# Engineering an antibody Fv against Microviridae VP5

The target was VP5, or possibly one domain of it, from the Microviridae, a family of small single-stranded DNA phages. The site spanned helices, strands and loops, and mixed hydrophobic side chains, notably methionines, with charged ones.

Target sequence: MIMQACAVYDKKVNAYMLPQFFRTRGEAMRAFMDAVNSEQAPWKRHAEDYLFCLLGTYDDSSGVTVNKDVPEILMSAMDCVVLDNNNLSSSAALGSA

Starting Fv: VH: EVQLVQSGAEVKKPGSSVKVSCKASGYTSNTYASSWVRQAPGQGLEWMGEIFSFSRRTYYAQKFQGRVTITADESTSTAYMELSSLRSEDTAVYYCAREDLDPTEPNYYWGQGTLVTVSS VL: NFMLTQPHSVSESPGKTVTISCTRSSGNIGIIPEQWYQQRPGSAPTTVIYRDDERLSGVPDRFSGSIDSSSNSASLTISGLKTEDEADYYCQSVSESTRQDVFGGGTKLTVL

Here is the predicted structure of the unmutated complex.
């Protein structure tokens, strides 16, 4: 079976966390969305810092890994975090200078 | 097999608003990113904004901030884009696009386009 | 903020291979995979290169995308060029800091 190797990239540390392996890209993305909204994970409070990336594949019948030339960003934590307040859209009006 | 069907062409006066709909048929996922892109006559593609259905998170192009509102109704699998304070330069074909984020079948679809003509 | 620069037009003969470039003006192209769209005259765009590069139903395998980090560019390569490939092609990327989608200016492909 060809498995998808995915990892969270931390933009503040400039490093990938340990990879996890999924049967499909969709399984990986759903697992990330659930993890982001978990109360136990720091990703919800610092969603702007985390990107979920596809690194490549792993074939469990041969043991062969094939990395992408460039990791693919599947989504950010900001894309899927559900916040407590009722503000469903964002504005970038603050911070001009 | 997903098809995105947009609402029909509209003719609008300057200063008014338009709301374009984009309905997915044959689509069962609640988890998608819906984008809006326009194309003025003879011009390239211009991104307007997007919505992530799960989080309700929206992102708008800076150019349209304050004039564009993007919403989604998961019960009907329909996304909407409303553009206010229309001007003649808003005359364009408006496209919706959708990335299915469902775990089993990632896809990227385009609607047929909606011509919006703004004239006095 | 960044720009994506594409050649205005390219041309090549049927059966040959053409490559359309897309160069990012600032930031690192290697972090966000490029998407590529085809638009035939009078038609809606279609997705040619999708983020995971898996072949979706109806996407010919003669279309491929690549990234060159040293030139900060992406490329769309069309092998075995057919007359029906004559269209406008757009690259797209996202600014990771501002979450703004950016389209290239488009490339008109002519098949002679």
């Amino acid at each position: 079976m060809i498995m998808q190797a995915c990892a969270v990239y931390d933009k503040k540390v400039n490093a990938y966390m340990l990879p996890q392996f999924f049967r499909t890209r969709g399984e990986a993305m759903r697992a990330f969305m659930d993890a982001v909204n978990s109360e136990q994970a720091p990703w919800k409070r610092h969603a702007e810092d985390y990107l979920f990336c596809l690194l490549g594949t792993y074939d469990d019948s041969s043991g062969v890994t094939v990395n992408k030339d460039v990791p693919e960003i599947l989504m950010s934590a900001m894309d899927c975090v559900v916040l407590d307040n009722n503000n469903l859209s964002s504005s970038a009006a603050l911070g001009s200078a | 097999e997903v098809q995105l069907v947009q609402s029909g062409a509209e003719v609008k006066k300057p200063g008014s608003s338009v709301k374009v709909s984009c309905k997915a048929s044959g689509y069962t996922s609640n988890t998608y990113a819906s984008s809006w892109v326009r194309q003025a006559p003879g011009q390239g593609l211009e991104w307007m904004g997007e919505i992530f259905s799960f989080s309700r998170r929206t992102y708008y192009a800076q150019k349209f901030q304050g004039r564009v509102t993007i919403t989604a109704d998961e019960s009907t699998s329909t996304a909407y884009m409303e553009l206010s304070s229309l001007r003649s330069e808003d005359t364009a074909v408006y496209y919706c696009a959708r990335e299915d984020l469902d775990p089993t079948e990632p896809n990227y679809y385009w609607g047929q386009g909606t011509l919006v003509t703004v004239s006095s | 903020n960044f720009m994506l620069t594409q050649p205005h037009s390219v041309s090549e003969s049927p059966g040959k291979t053409v490559t359309i470039s897309c160069t990012r003006s600032s930031g690192n192209i290697g972090i966000i995979p490029e998407q590529w769209y085809q638009q035939r005259p009078g038609s809606a765009p279609t997705t040619v290169i999708y983020r995971d590069d898996e072949r979706l139903s109806g996407v010919p395998d003669r279309f491929s995308g690549s990234i060159d980090s040293s030139s900060n560019s992406a490329s769309l390569t069309i092998s075995g060029l057919k007359t029906e490939d004559e269209a406008d092609y757009y690259c797209q990327s996202v600014s990771e800091s501002t979450r703004q989608d950016v389209f290239g200016g488009g490339t008109k492909l002519t098949v002679l």

All structures and binding effects described here were computed, and none was measured. Numbering runs sequentially along each chain rather than following an antibody scheme. Antibody residues are labelled VH or VL, and unlabelled residues belong to the target.

In the starting model, VH T31, VH F54 and VH L101 rested against the helix bearing M29 and M33. VH F52, VH S55, VH Y59 and VL R99 surrounded D79, while CDR-L1 and CDR-L2 met the strand around E72 and I73. Each trial was built on and compared with the baseline, meaning the best design up to that point.

## Trial 1: VH F54Y

Predicted binding of the VH F54Y variant showed a loss relative to the baseline. The CDR-H2 phenylalanine had packed against M33, but the variant could not be placed reliably on the target. Tyrosine adds only a hydroxyl, which may have been costly to bury in hydrophobic surroundings. Phenylalanine was retained.

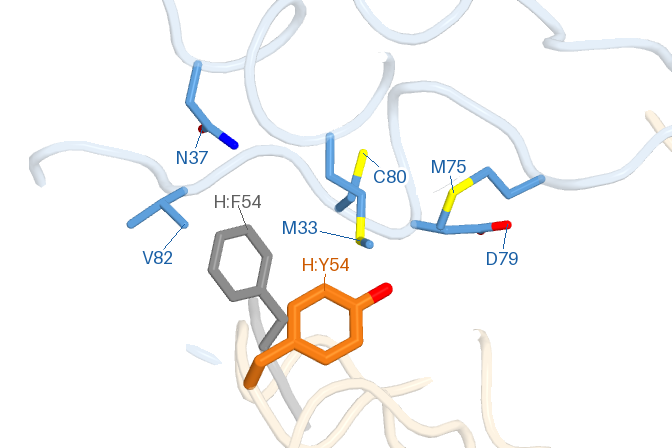
VH F54Y is overlaid on the earlier pose near M33, C80 and V82, with the old side chain gray, the new one orange and target residues blue. Dashes in these pictures mark polar contacts in a single prediction; the description keeps to bonds found in a majority of the models.

## Trial 2: VH T58N/VL Y50D

The VH T58N/VL Y50D mutations sharply reduced predicted affinity. Neither VH T58 in CDR-H2 nor VL Y50 in the framework had touched the target consistently, and the variant had no dependable pose, so contacts did not explain the loss. Exchanging a framework aromatic for a charge may have disturbed support for the loops, but that mutation was not tested alone. Both were discarded.

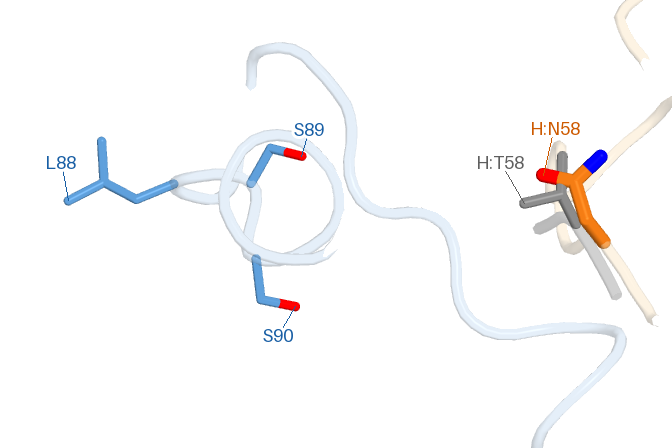
VH T58N is shown with target residues L88, S89 and S90.

## Trial 3: VH Y59A/VL R99H

With VH Y59A/VL R99H, recognition of the target was predicted to deteriorate. VH Y59 had hydrogen-bonded to D79 and the backbone of M78, while VL R99 in CDR-L3 had formed a salt bridge with D79. The variant's placement was uncertain. Alanine has no hydroxyl, and histidine is shorter than arginine and usually neutral, so either mutation could have deprived D79 of a partner. The baseline stood.

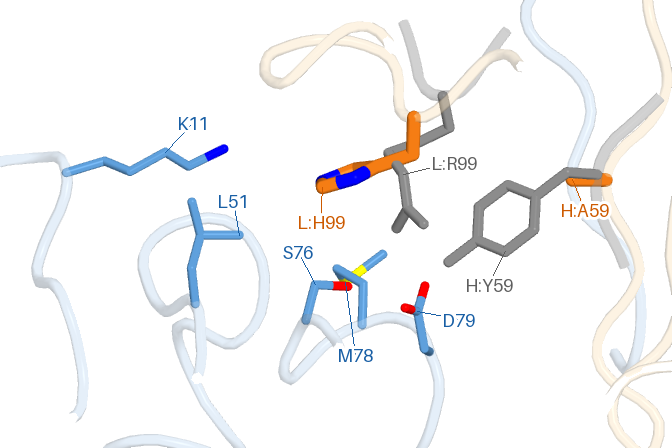
VH Y59A/VL R99H is overlaid on the earlier pose near S76, M78 and D79.

## Trial 4: VH R57M/VL D52R

VH R57M/VL D52R rendered the Fv a far weaker predicted binder than the baseline. VH R57 had lain against M78, and VL D52 in CDR-L2 had sat near the similarly charged E72. Reversing that charge looked favorable in isolation, but neighboring VL R51 already paired with E72 and lay near R25, so another arginine may have crowded the area with positive charge. No reliable pose emerged, the two effects could not be separated, and neither mutation was kept.

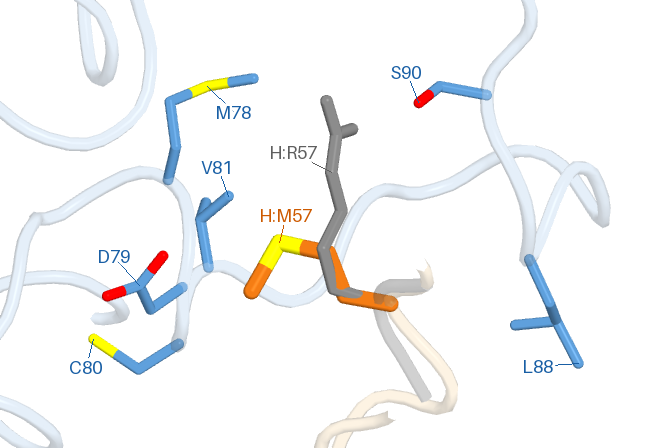
VH R57M is overlaid on the earlier pose near M78, D79 and C80.

## Trial 5: VH P103G/VL P33A

For VH P103G/VL P33A, the computed result was a gain in binding over the baseline. VH P103 in CDR-H3 had packed against R30 and made a backbone hydrogen bond to T24, whereas glycine only grazed T24 and G26. In CDR-L1, VL A33 preserved the proline's contact with E72.

The pose shifted, bringing VL E54 into a salt bridge with R25 and adding packing of VL R51 against R25 and VH Y59 against D79. Proline restricts the backbone, so removing one or both may have let the loops settle more favorably. The pair entered the baseline.

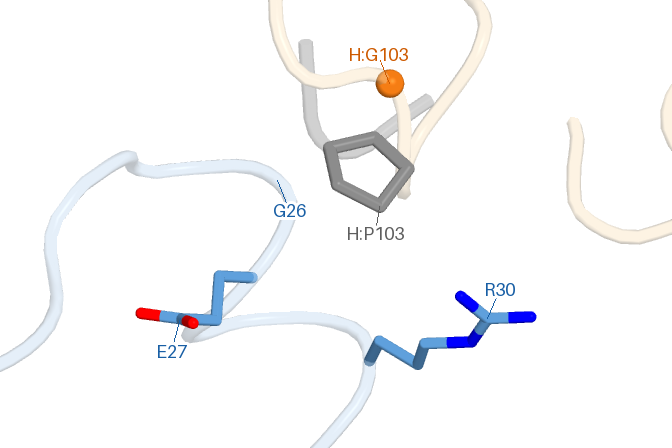
VH P103G is shown with target residues G26, E27 and R30.

## Trial 6: VL G30E

The VL G30E mutation was roughly neutral for predicted affinity. The CDR-L1 glycine had scarcely reached E72, while glutamate packed against V70 but brought its negative charge near D69. The Fv also moved, and VH L101 lost its packing against M29. These gains and costs may have cancelled, and the mutation was not carried forward.

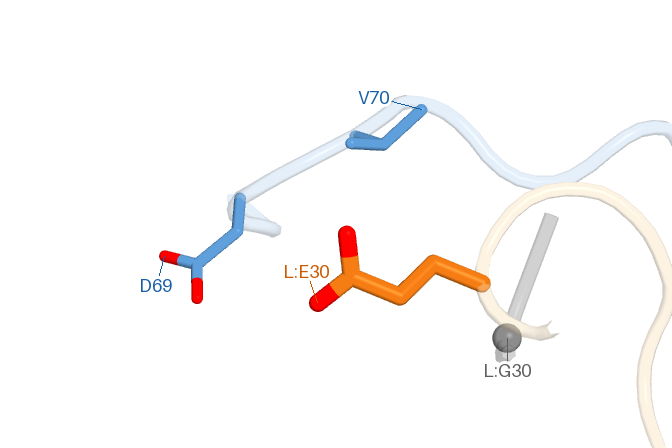
VL G30E is shown with target residues D69 and V70.

## Trial 7: VH F52V/VL R99N

When VH F52V/VL R99N was introduced, modelled recognition deteriorated greatly. Both original residues had engaged D79, the phenylalanine by packing and the arginine through a salt bridge. The variant gave no trustworthy pose. Valine offers less surface and asparagine no charge, which suggested a loss of support around D79, although the share of each was unknown. The pair was rejected.

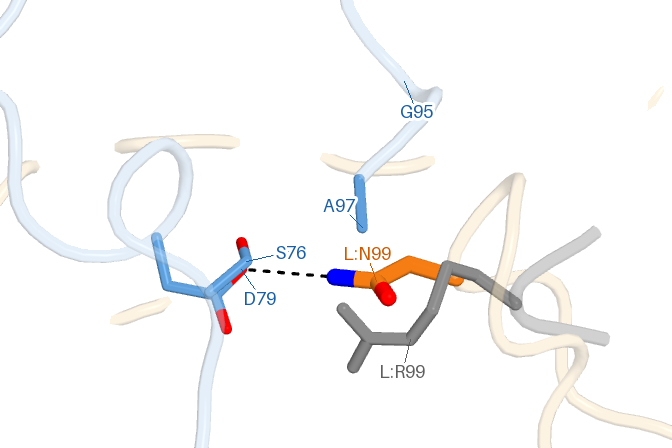
VL R99N is shown with target residues S76, D79, G95 and A97.

## Trial 8: VH T31Y

VH T31Y made the Fv a stronger predicted binder than the baseline. Threonine at this CDR-H1 position had packed only against M33. Tyrosine kept that contact, lay against R30 as well, and hydrogen-bonded to D34. Its ring apparently spanned adjacent turns of the helix while presenting a hydroxyl to the acidic side chain, a good match for a partly hydrophobic, partly polar surface. The mutation joined the baseline.

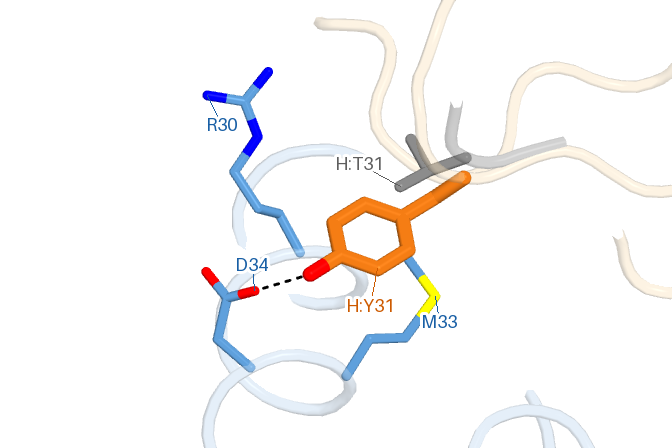
VH T31Y is shown with target residues R30, M33 and D34.

## Trial 9: VH L101I/T104E

Computed binding of the VH L101I/T104E variant fell below that of the baseline. In CDR-H3, VH L101 had packed against M29 and M33, whereas isoleucine met M29 and M75. VH E104, like the threonine before it, only brushed T24. The pose shifted and the backbone of VH D102 gained a hydrogen bond to R30. Lost packing against M33 may have outweighed this, but the added charge could also have contributed. Neither mutation was retained.

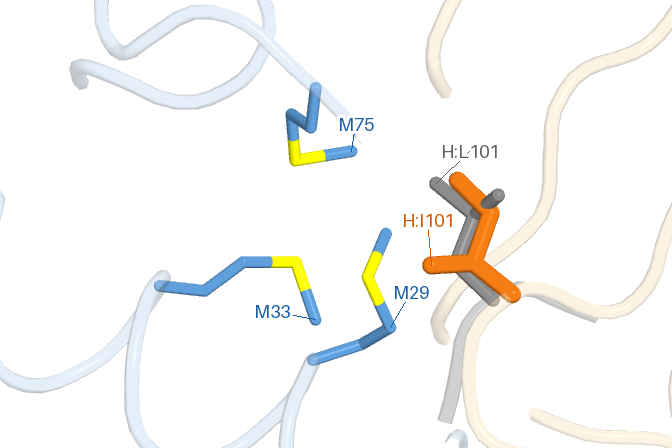
VH L101I is shown with target residues M29, M33 and M75.

## Trial 10: VH F52Y

The VH F52Y mutation left predicted affinity about the same. Tyrosine preserved the phenylalanine's packing against D79 and also reached M75. The shared aromatic ring seemed to supply what mattered, since the extra contact brought no clear benefit. The baseline kept phenylalanine.

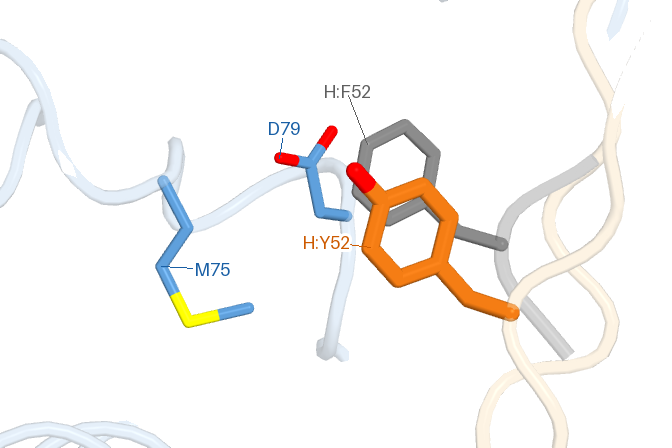
VH F52Y is shown with target residues M75 and D79.

## Trial 11: VH F52K/L101I

With VH F52K/L101I in place, predicted recognition declined. Lysine still packed against D79, but isoleucine held M29 without the leucine's contact with M33. In the shifted pose, VH S55 packed against D79 instead of C80, VH R57 gained a salt bridge to D79, and VL R51 no longer lay close to the like charge of R25. These apparent electrostatic benefits may have been too small to offset losing the ring, the M33 contact or both. The baseline was unchanged.

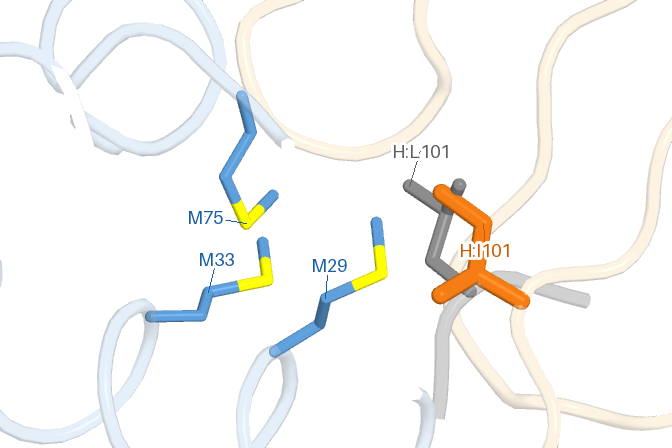
VH L101I is shown beside M29, M33 and M75 of the target.

## Trial 12: VH R57V/L101Y

VH R57V/L101Y left the Fv a much weaker predicted binder than the baseline. VH R57 had rested against D79, and VH L101 against M29 and M33, but the variant could not be positioned with confidence. Tyrosine may have been too bulky for the methionine patch, or valine too short to replace arginine. Both mutations were dropped.

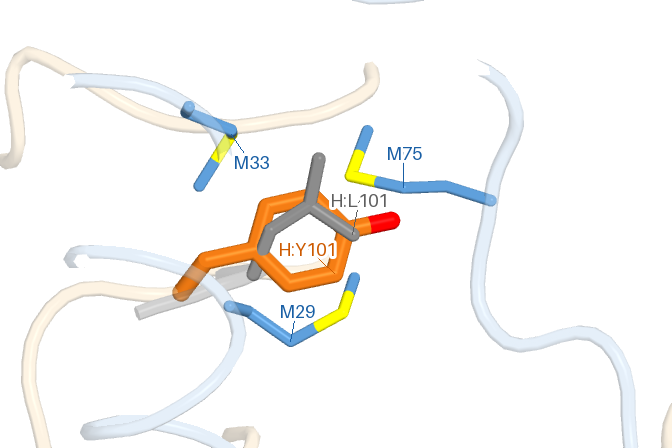
VH L101Y is overlaid on the earlier pose near M29, M33 and M75.

## Trial 13: VH F52K

For VH F52K alone, the result was a large loss of predicted binding. Lysine kept the packing against D79 and added a salt bridge to it, while a shift in pose brought VL I32 against I73. These contacts did not account for the loss. One inference was that a flexible, charged chain replaced the ring poorly, because a salt bridge need not repay the cost of stripping water from its charges. Why the loss had been smaller alongside VH L101I in trial 11 was unclear. Lysine was rejected.

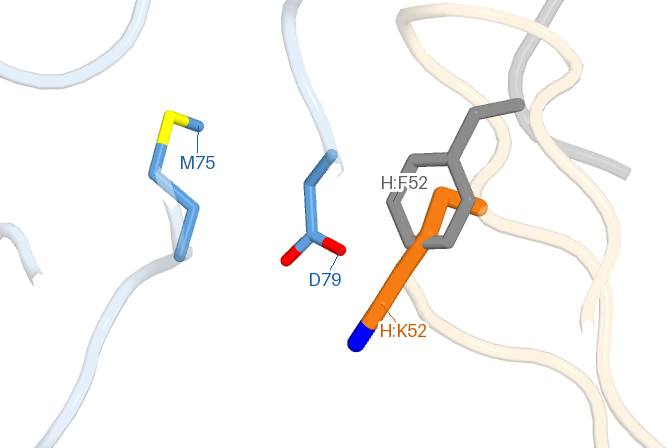
VH F52K is shown with target residues M75 and D79.

## Trial 14: VH P106D/VL I32M

The VH P106D/VL I32M mutations enhanced predicted affinity. In the baseline, VL I32 had made only glancing contact with I73, whereas the longer, unbranched methionine packed against it. As the pose adjusted, VL N28 and VL I31 gained packing against V70, and framework residue VL S69 hydrogen-bonded to target D69.

VH position 106 had no persistent target contact before or after, although replacing its proline could have altered CDR-H3. The closer fit of VL was a plausible explanation, but credit belonged to the pair, which was carried forward.

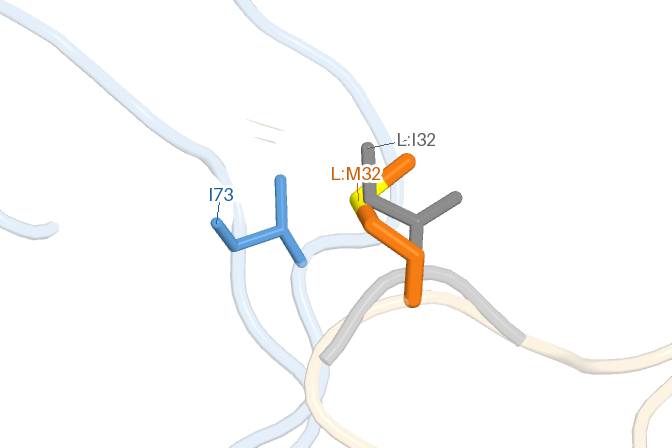
VL I32M is shown with target residue I73.

## Trial 15: VL T98V

After VL T98V, recognition was predicted to continue essentially unaltered. Neither threonine nor the similarly sized valine made lasting contact with the target from this CDR-L3 position, consistent with the neutral result. The mutation was not adopted.

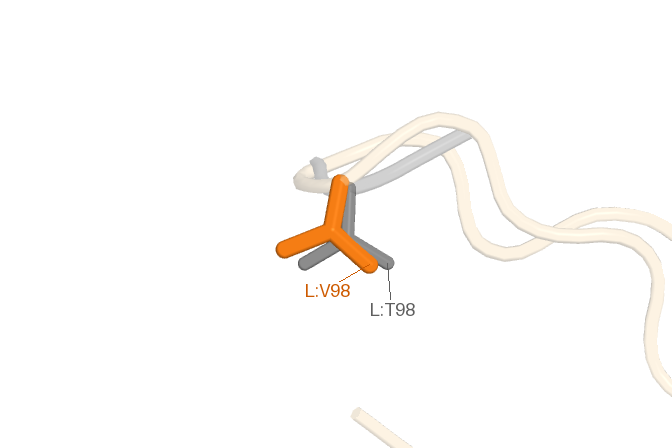
VL T98V is shown with no target residue near enough to be drawn.

## The final design

The best design came from trial 14 and combined VH T31Y/P103G/P106D with VL I32M/P33A. Its predicted binding was far better than that of the starting Fv, and its interface was modelled with confidence.

Final Fv: VH: EVQLVQSGAEVKKPGSSVKVSCKASGYTSNYYASSWVRQAPGQGLEWMGEIFSFSRRTYYAQKFQGRVTITADESTSTAYMELSSLRSEDTAVYYCAREDLDGTEDNYYWGQGTLVTVSS VL: NFMLTQPHSVSESPGKTVTISCTRSSGNIGIMAEQWYQQRPGSAPTTVIYRDDERLSGVPDRFSGSIDSSSNSASLTISGLKTEDEADYYCQSVSESTRQDVFGGGTKLTVL

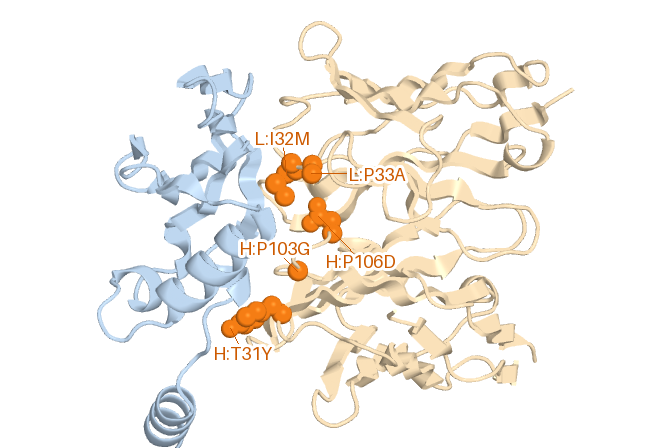
The final complex is shown with the target pale blue, the Fv pale orange and side chains that differ from the start as orange spheres.

## What the predictions favored

On the target helix, the predictions favored tyrosine at VH 31, reaching R30, M33 and D34, with phenylalanine at VH 54 against M33, C80 and V82, and leucine at VH 101 against M29 and M33. VH D102 complemented this packing with a salt bridge to R30. Tyrosine at VH 54 was disfavored. Every variant replacing VH L101 also fared worse, although each carried a second mutation.

Around D79, the preferred arrangement was an aromatic ring at VH 52, either phenylalanine or tyrosine, supported by hydrogen bonds from VH S55 and VH Y59, packing from VH R57 and the positive charge of VL R99. Along V70 to I73, the best model used hydrophobic VL I31 and VL M32, with VL R51 pairing with E72. Proline replacements in the loops featured in two improvements, though none was isolated.

The changes to avoid, by these predictions, were lysine at VH 52, combinations that shortened the side chains surrounding D79, and the pairs containing VL Y50D or VL D52R. Overall, modelled binding benefited from extending the packing while preserving the polar partners of D79, and simply placing a positive residue near an acidic one was not enough.